# Minibinder substitutions against a RiboL-PSP-HEPN domain-containing protein

Target, a bacterial RiboL-PSP-HEPN domain-containing protein (possibly one domain of it): MTTKKDLAVAFMHNNLNQLTGFHNHVHGFFNDNLKDSQLSEEINQHQKNFLKREYEINLPNQLRKSVFLMMFGHLEECLHLSWLASGEPIQLNKSEFGIAKYKPFVRDHLGFNLGSDSDWAYIQECQLIRNAIIHAAGRVSLLKKPHEVESLLKQRSDYFEMEHDRVYLTNTGISAFQKSIARFTERVERAI

Starting minibinder, 63 residues: MSRRDLREIEELEELLEFMEYIGFDMEDGEVVITRDWGDNEETREIIALARRSHRRLMALRRK

Structure prediction before any mutation:
Amino acid sequence: MTTKKDLAVAFMHNNLNQLTGFHNHVHGFFNDNLKDSQLSEEINQHQKNFLKREYEINLPNQLRKSVFLMMFGHLEECLHLSWLASGEPIQLNKSEFGIAKYKPFVRDHLGFNLGSDSDWAYIQECQLIRNAIIHAAGRVSLLKKPHEVESLLKQRSDYFEMEHDRVYLTNTGISAFQKSIARFTERVERAI
Amino acid sequence: MSRRDLREIEELEELLEFMEYIGFDMEDGEVVITRDWGDNEETREIIALARRSHRRLMALRRK
């Protein structure tokens, strides 16, 4: 049993490192192309301005959205492996999807106080944004319960923004999300 | 075959299945890595564990 737990921990660290490496590599590619485009003598200023917006804003925004979605997959996989490595100690809530399926394991077996867990609370808030992206193309007006996201925009304006009816996480919000994931999975690691 | 041997076989099968899920498969007595793992001491230790576990399992099955 110790060996399965050690393997789960090794996977959690490795997978987070691979996601971080992916983000940093692609962002570096954008930075390199930004630099090259602004130094080019073969394109005019209109073309330079267009490429500056692409490499500095549009593509990095798309990269962050993609990594944000992958981090939810990472968390769910971490919880699944932790549950397996613990010997499947409790019935999962199979009427739920995603990380909610593992709530009985984390709360009732690992003993987390989820009602006062600020990382869990923030991950749940981010899940509303993830669900909007997946099911409504980020459009708040297309959501079944748009007021939940509207409340987040008011409460967490540093972390969540809306532009042209589309909701997203700011750079600060994404950074806070990655830290919440890392801290929460580290606590799961120590508790298994 | 003893009950202890049968329990060890089951434990090894479960362990090898877990390693396969995280990206370490056994093919023809060799470890095949099927997920992104770094080239580091931790990865090499997992490869060695998979090899030892597989050899032990095969030895027990031959009893």
């Amino acid at each position: 049993m110790t060996t399965k737990k050690d393997l789960a921990v090794a996977f959690m660290h490795n997978n987070l490192n691979q996601l971080t490496g992916f983000h940093n590599h692609v962002h570096g590619f954008f930075n390199d192309n930004l630099k090259d485009s602004q130094l080019s003598e073969e394109i005019n200023q209109h073309q330079k301005n267009f490429l500056k917006r692409e490499y500095e804003i549009n593509l990095p925004n798309q990269l962050r959205k993609s990594v944000f979605l992958m981090m939810f997959g990472h968390l769910e996989e971490c919880l699944h492996l932790s549950w397996l490595a613990s010997g499947e100690p409790i019935q999962l809530n199979k009427s739920e999807f995603g990380i909610a399926k593992y709530k009985p394991f984390v709360r009732d077996h690992l003993g987390f106080n989820l009602g006062s867990d600020s990382d869990w609370a923030y991950i749940q808030e981010c899940q509303l944004i993830r669900n909007a992206i997946i099911h409504a193309a980020g459009r708040v007006s297309l959501l079944k319960k748009p007021h939940e996201v509207e409340s987040l925009l008011k409460q967490r304006s540093d972390y969540f923004e809306m532009e042209h009816d589309r909701v997203y996480l700011t750079n600060t919000g994404i950074s806070a999300f990655q830290k919440s994931i890392a801290r929460f999975t580290e606590r799961v690691e120590r508790a298994i | 075959m003893s009950r202890r041997d049968l329990r060890e076989i089951e434990e090894l099968e479960e362990l090898l299945e877990f390693m396969e899920y995280i990206g370490f498969d056994m093919e023809d007595g060799e470890v095949v890595i099927t997920r992104d793992w770094g080239d580091n001491e931790e990865t090499r230790e997992i490869i060695a564990l998979a090899r030892r576990s597989h050899r032990r399992l095969m030895a027990l099955r031959r009893k």

The site lay mostly on target helices, with hydrophobic L7, A10, F11, L81 and L84 alongside polar K4, N14, Q18 and E77. The binder met it with its first helix, a loop carrying R35, D36 and W37, and part of its second helix. All structures and binding effects here were computed, not measured, and may be mistaken. Substitutions always refer to the binder, and each set was made on the best design so far.

## Design 1: E14D, M19A, D36S

E14D, M19A and D36S vs. the starting design: predicted to be about equivalent. On the first helix, the shorter D14 kept the salt bridge to target K4, while A19 gave up most of methionine's contact with target L7. In the loop, S36 retained the backbone hydrogen bond to target N14 and added a hydrogen bond to target Q18. Gains and losses may have cancelled, and the starting design stayed.

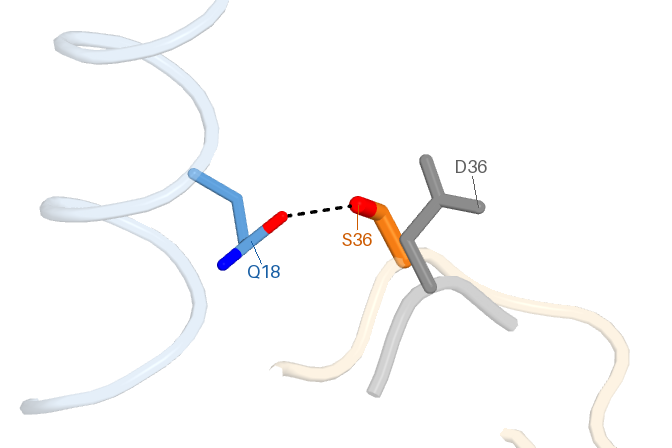
Binder D36S with target Q18; in close-ups the old side chain is gray, the new one orange and target residues blue. Dashes in these pictures mark polar contacts in a single prediction; the discussion ignores those that don't recur across predictions.

## Design 2: E14D, D36T, I46F

The E14D, D36T and I46F changes seemed to do little to predicted binding. D14 again paired with target K4, and T36 met target N14 and Q18 as aspartate had. On the second helix, the larger F46 reached target A10 as well as L7, with no net benefit. None was kept.

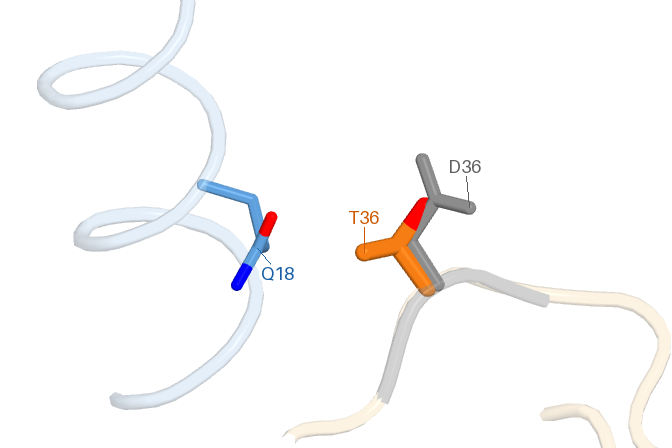
Binder D36T with target Q18.

## Design 3: E14W, W37Q, E42Y

If E14W, W37Q and E42Y were made, binding would probably be severely compromised, according to the prediction. The binder could not be placed reliably, so its new contacts were unknown. W14 removed the charge that had paired with target K4, Q37 removed the broad ring lying across target A10, F11 and N14, and Y42 added bulk beside target A10. Any of these could have contributed, and all were dropped.

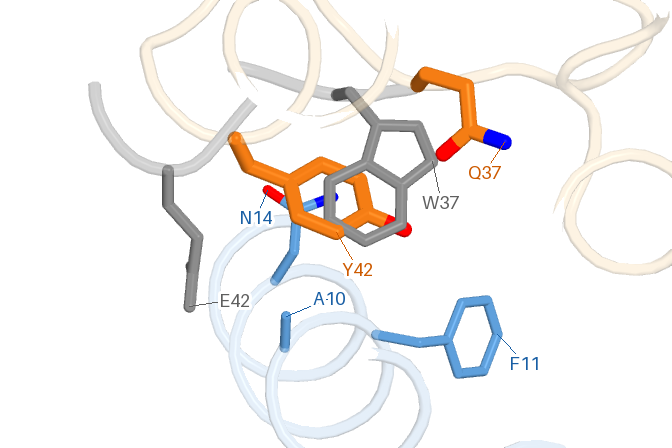
Binder W37Q and E42Y with target A10, F11 and N14.

## Design 4: I22W, R35I, L49F

I22W, R35I and L49F vs. the best design so far: predicted to be far weaker. No dependable binding arrangement emerged. I22 had nestled among target L7, F11 and L81, where tryptophan may have been too large, and isoleucine could not replace R35's salt bridge to target E77. L49 had only grazed target T3 and L7. The set was discarded.

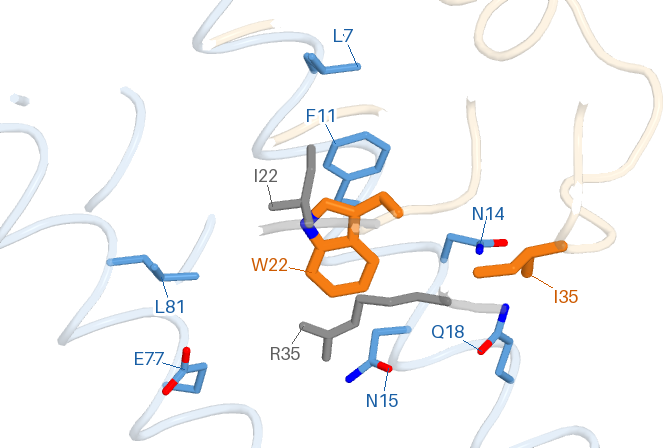
Binder I22W and R35I with target L7, F11, N14, N15, Q18, E77 and L81.

## Design 5: R35Q, A59E

The R35Q and A59E changes seemed to hurt predicted binding and were not kept. Arginine had laid its long side chain against target F11 and paired its charge with target E77. Neutral Q35 lost the salt bridge and hardly reached F11. Position 59, on the second helix, had no lasting target contact in either form, making R35Q the likelier cause, although it was not tested alone.

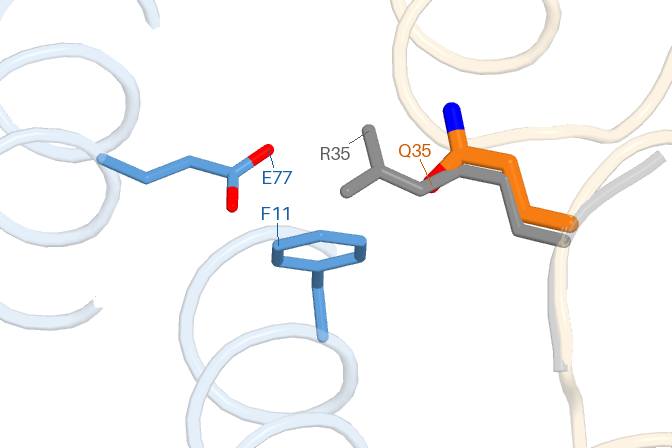
Binder R35Q with target F11 and E77.

## Design 6: F18V, E42Q

With F18V and E42Q, binding was predicted to improve. F18 had spread across target K4, L7, A8, L81, L84 and A85, whereas the smaller V18 touched just K4, L7 and L84. Q42 largely withdrew from target A10. Meanwhile binder L15 gained contact with target K4, and binder E17 with target L84, despite nearing the like charge of target E88. Removing the ring may have let the first helix settle better, though neither substitution was isolated. This became the best design so far.

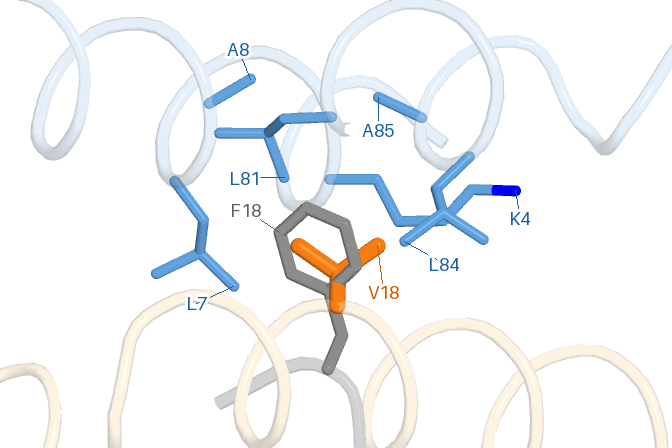
Binder F18V with target K4, L7, A8, L81, L84 and A85.

## Design 7: L15Q, E17Y, V18W

L15Q, E17Y and V18W vs. the best design so far: predicted to be far weaker. The binder's position became uncertain. L15 had rested against target T3 and K4, E17 against target L84, and V18 against target K4, L7 and L84. Replacing leucine with a polar amide while adding large rings probably disrupted this face of the helix. None was carried forward.

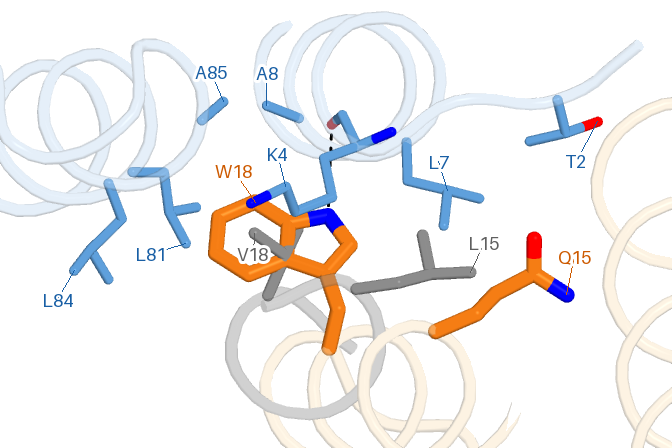
Binder V18W and L15Q with target T2, K4, L7, A8, L81, L84 and A85.

## Design 8: E17P, D36K, W37Y

The E17P, D36K and W37Y changes seemed to hurt predicted binding badly and were dropped. P17, a residue that tends to distort helices, only brushed target L84 and E88. K36 lost hold of target N14 and Q18, and the smaller ring of Y37 retained target F11 but not A10 or N14. Binder Q42 gained a hydrogen bond to the backbone of target A10, but binder E14 lost target K4 and binder I46 lost target L7, suggesting a wider loosening.

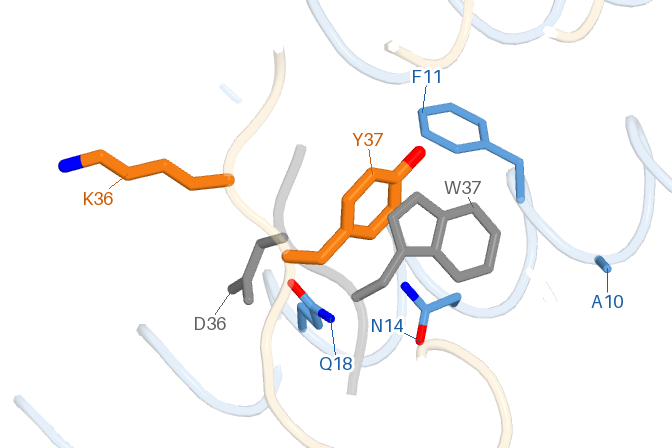
Binder W37Y and D36K with target A10, F11, N14 and Q18.

## Design 9: E17F, R35V

If E17F and R35V were made, modelled binding would probably be heavily compromised. F17 still touched target L84 and removed the like charge near target E88. However, short, uncharged V35 lost the bridge to target E77 and only skimmed target F11 and N15, echoing R35Q. Binder L15 also left target K4, and binder V18 and Y21 left target L84. The pair was rejected.

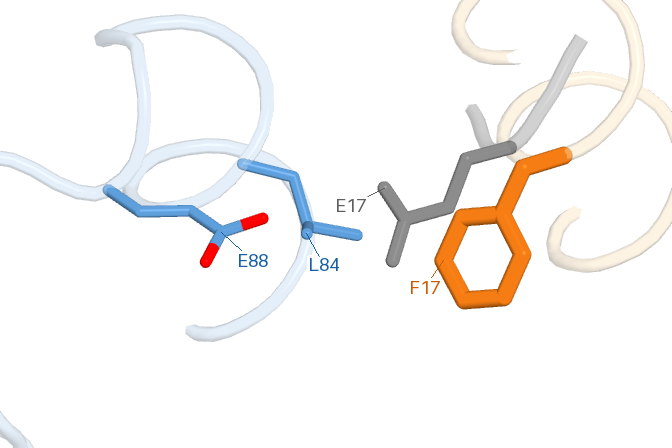
Binder E17F with target L84 and E88.

## Design 10: E14S, M19H, Y21L

E14S, M19H and Y21L vs. the best design so far: predicted to be stronger. S14 traded the salt bridge for a hydrogen bond and close contact with target K4, and H19 took over methionine's place against target L7. Y21 had touched target E77, H80, L81 and L84, while L21 met only L81. Compact side chains at 14 and 21 may have fitted more easily, but the contacts did not clearly explain the gain. All three were carried forward.

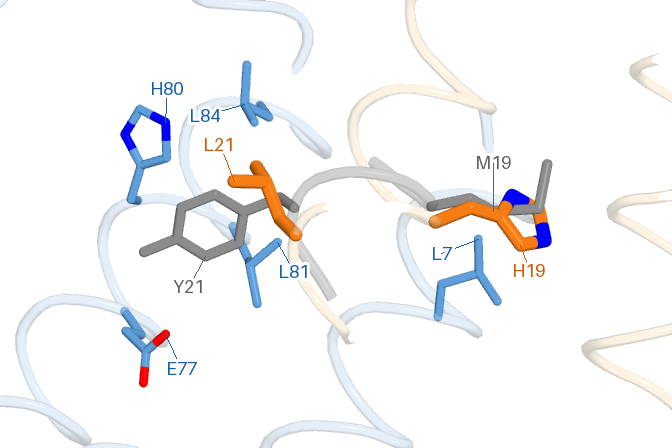
Binder Y21L and M19H with target L7, E77, H80, L81 and L84.

## Design 11: S14N, E17D, I46H

The S14N, E17D and I46H changes seemed to hurt predicted binding greatly, leaving no trustworthy model of the complex. N14 altered the binder's hydrogen-bond partner for target K4, and D17 shortened the side chain that had reached target L84. H46 put a polar ring where isoleucine, and earlier phenylalanine, had offered target L7 a hydrophobic surface. The causes could not be separated, and none was kept.

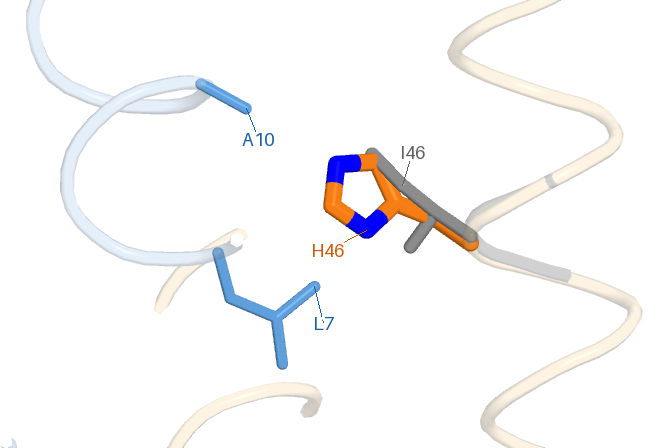
Binder I46H with target L7 and A10, the variant overlaid on the earlier design's pose.

## Design 12: S14R, I46V, L49V

With S14R, I46V and L49V, binding was expected to be severely compromised. The binder found no convincing placement. R14 brought a positive charge to the position facing target K4, which may have repelled it. The valines shortened second-helix side chains that had both been touching target L7. The best design so far was unchanged.

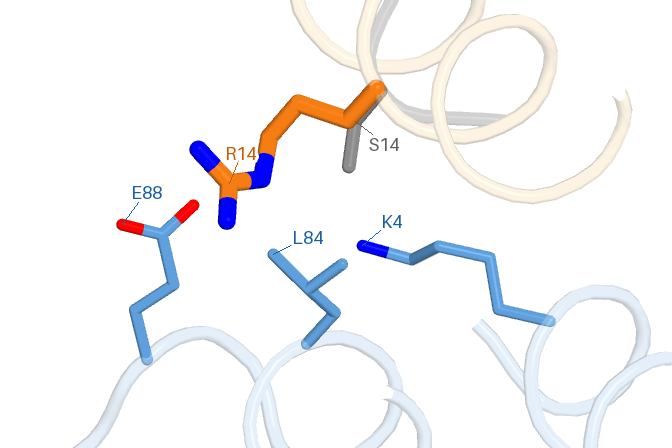
Binder S14R with target K4, L84 and E88, the variant overlaid on the earlier design's pose.

## Design 13: S14Y, H19Y

S14Y and H19Y vs. the best design so far: predicted to be far weaker. Again the complex could not be modelled with confidence. Tyrosines replaced the small hydroxyl bonded to target K4 and the smaller ring against target L7. Crowding was a plausible cause, consistent with the earlier design containing W14. Both were discarded.

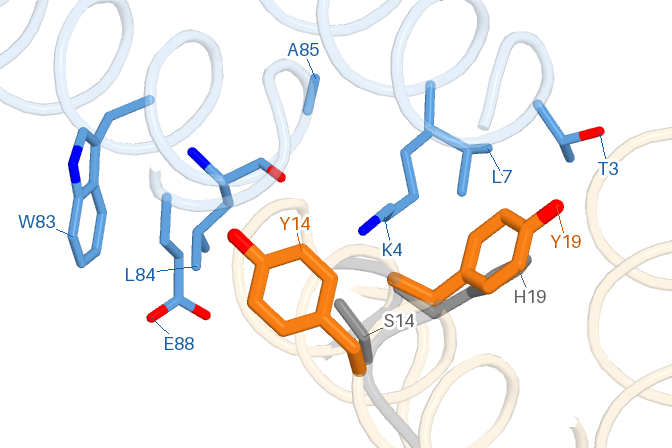
Binder S14Y and H19Y with target T3, K4, L7, W83, L84, A85 and E88, the variant overlaid on the earlier design's pose.

## Design 14: E17D, I22L

The E17D and I22L changes seemed to hurt predicted binding sharply, although both were chemically conservative. L22 still met target L7, F11 and L81, but the shorter D17 no longer reached target L84. Binder V18, L21 and L49 lost target L84, L81 and L7 respectively, while binder Q42 gained target A10. Either shorter reach or different branching may have shifted the binder. Neither was kept.

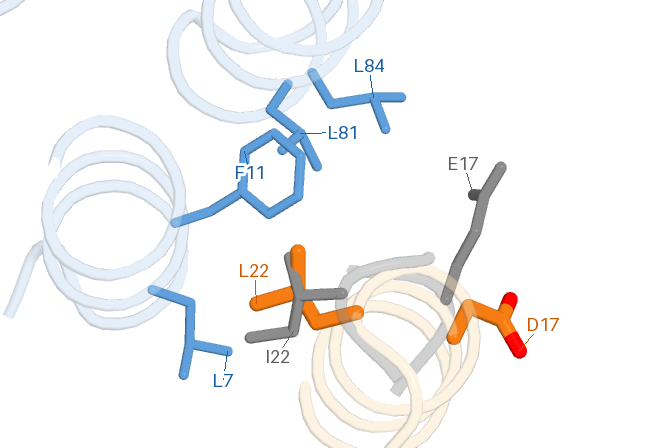
Binder I22L and E17D with target L7, F11, L81 and L84.

## Design 15: L15N, V18Q

If L15N and V18Q were made, predicted binding would probably be badly compromised. No reliable bound structure was obtained. L15 had leaned on target K4, and V18 on target K4, L7 and L84. Polar amides likely suited these leucines and the lysine's hydrocarbon stem poorly, and the pair was dropped.

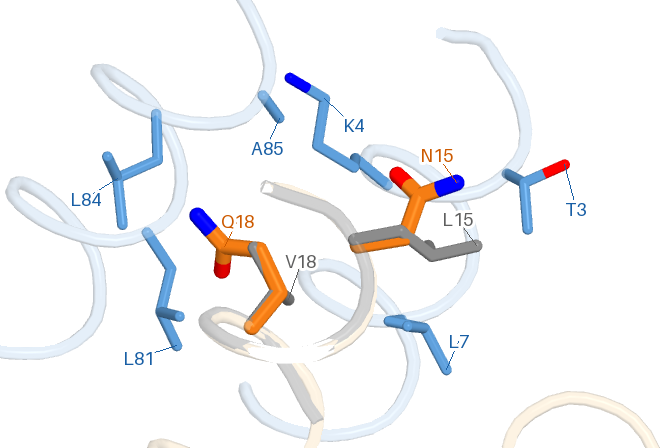
Binder V18Q and L15N with target T3, K4, L7, L81, L84 and A85, the variant overlaid on the earlier design's pose.

## Design 16: D36P, G38P, L49S

D36P, G38P and L49S vs. the best design so far: predicted to be stronger. P36 preserved the backbone hydrogen bond to target N14 and the contact with target Q18. P38 lightly touched both, where glycine had made no lasting contact. S49 gave up target L7 and only grazed target T2. The contacts did not explain the gain, but prolines restrict backbone motion and may have held the loop in its binding shape. All three were kept.

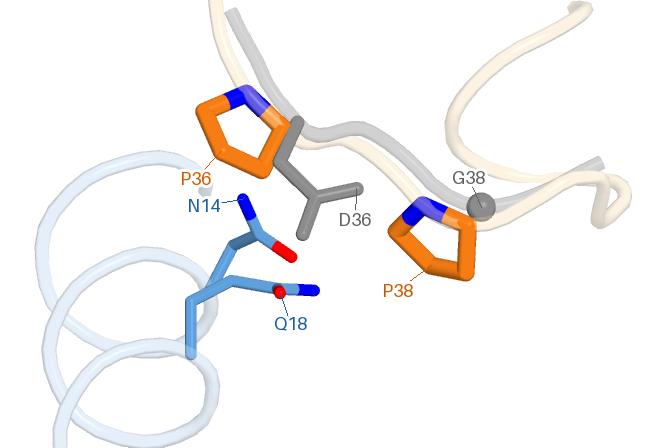
Binder D36P and G38P with target N14 and Q18.

## Final design

Design 16 was the best overall: MSRRDLREIEELESLLEVHELIGFDMEDGEVVITRPWPDNEQTREIIASARRSHRRLMALRRK

It carried E14S, F18V, M19H, Y21L, D36P, G38P, E42Q and L49S. It was predicted to bind far better than the start, with a confidently modelled interface.

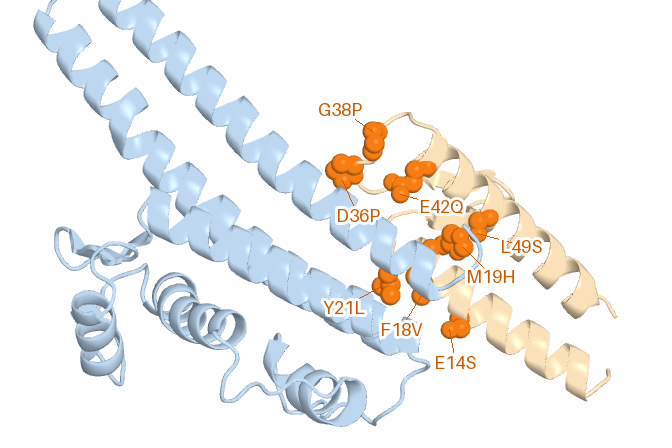
The whole final complex, with the target pale blue, the binder pale orange and side chains that differ from the start as orange spheres.

## What the target wants from a binder

Substitutions came in groups, so these preferences are inferences. The predictions favored compact hydrophobic side chains on the binder's first helix: L15, V18, L21 and I22, together covering target K4, L7, L81, L84 and F11. Target L7 was also covered by binder H19 and by a hydrophobic residue at 46, isoleucine or, in an earlier design, phenylalanine. Facing target K4, binder position 14 did well as serine and tolerated acidic residues.

In the binder's loop, the predictions favored R35 for its reach to target F11 and E77, and W37 for its breadth across target A10, F11 and N14. Position 36 bonded to target N14 through the backbone and accepted aspartate, serine, threonine or proline, with the best design having prolines at 36 and 38.

The predictions disfavored designs with large rings or a positive charge at binder position 14, polar amides at 15 or 18, tryptophan at 18, or lysine at 36. Every design that replaced binder E17, I22, R35 or W37 also fared worse. More contact was not reliably better, since the favored designs shrank F18 and Y21.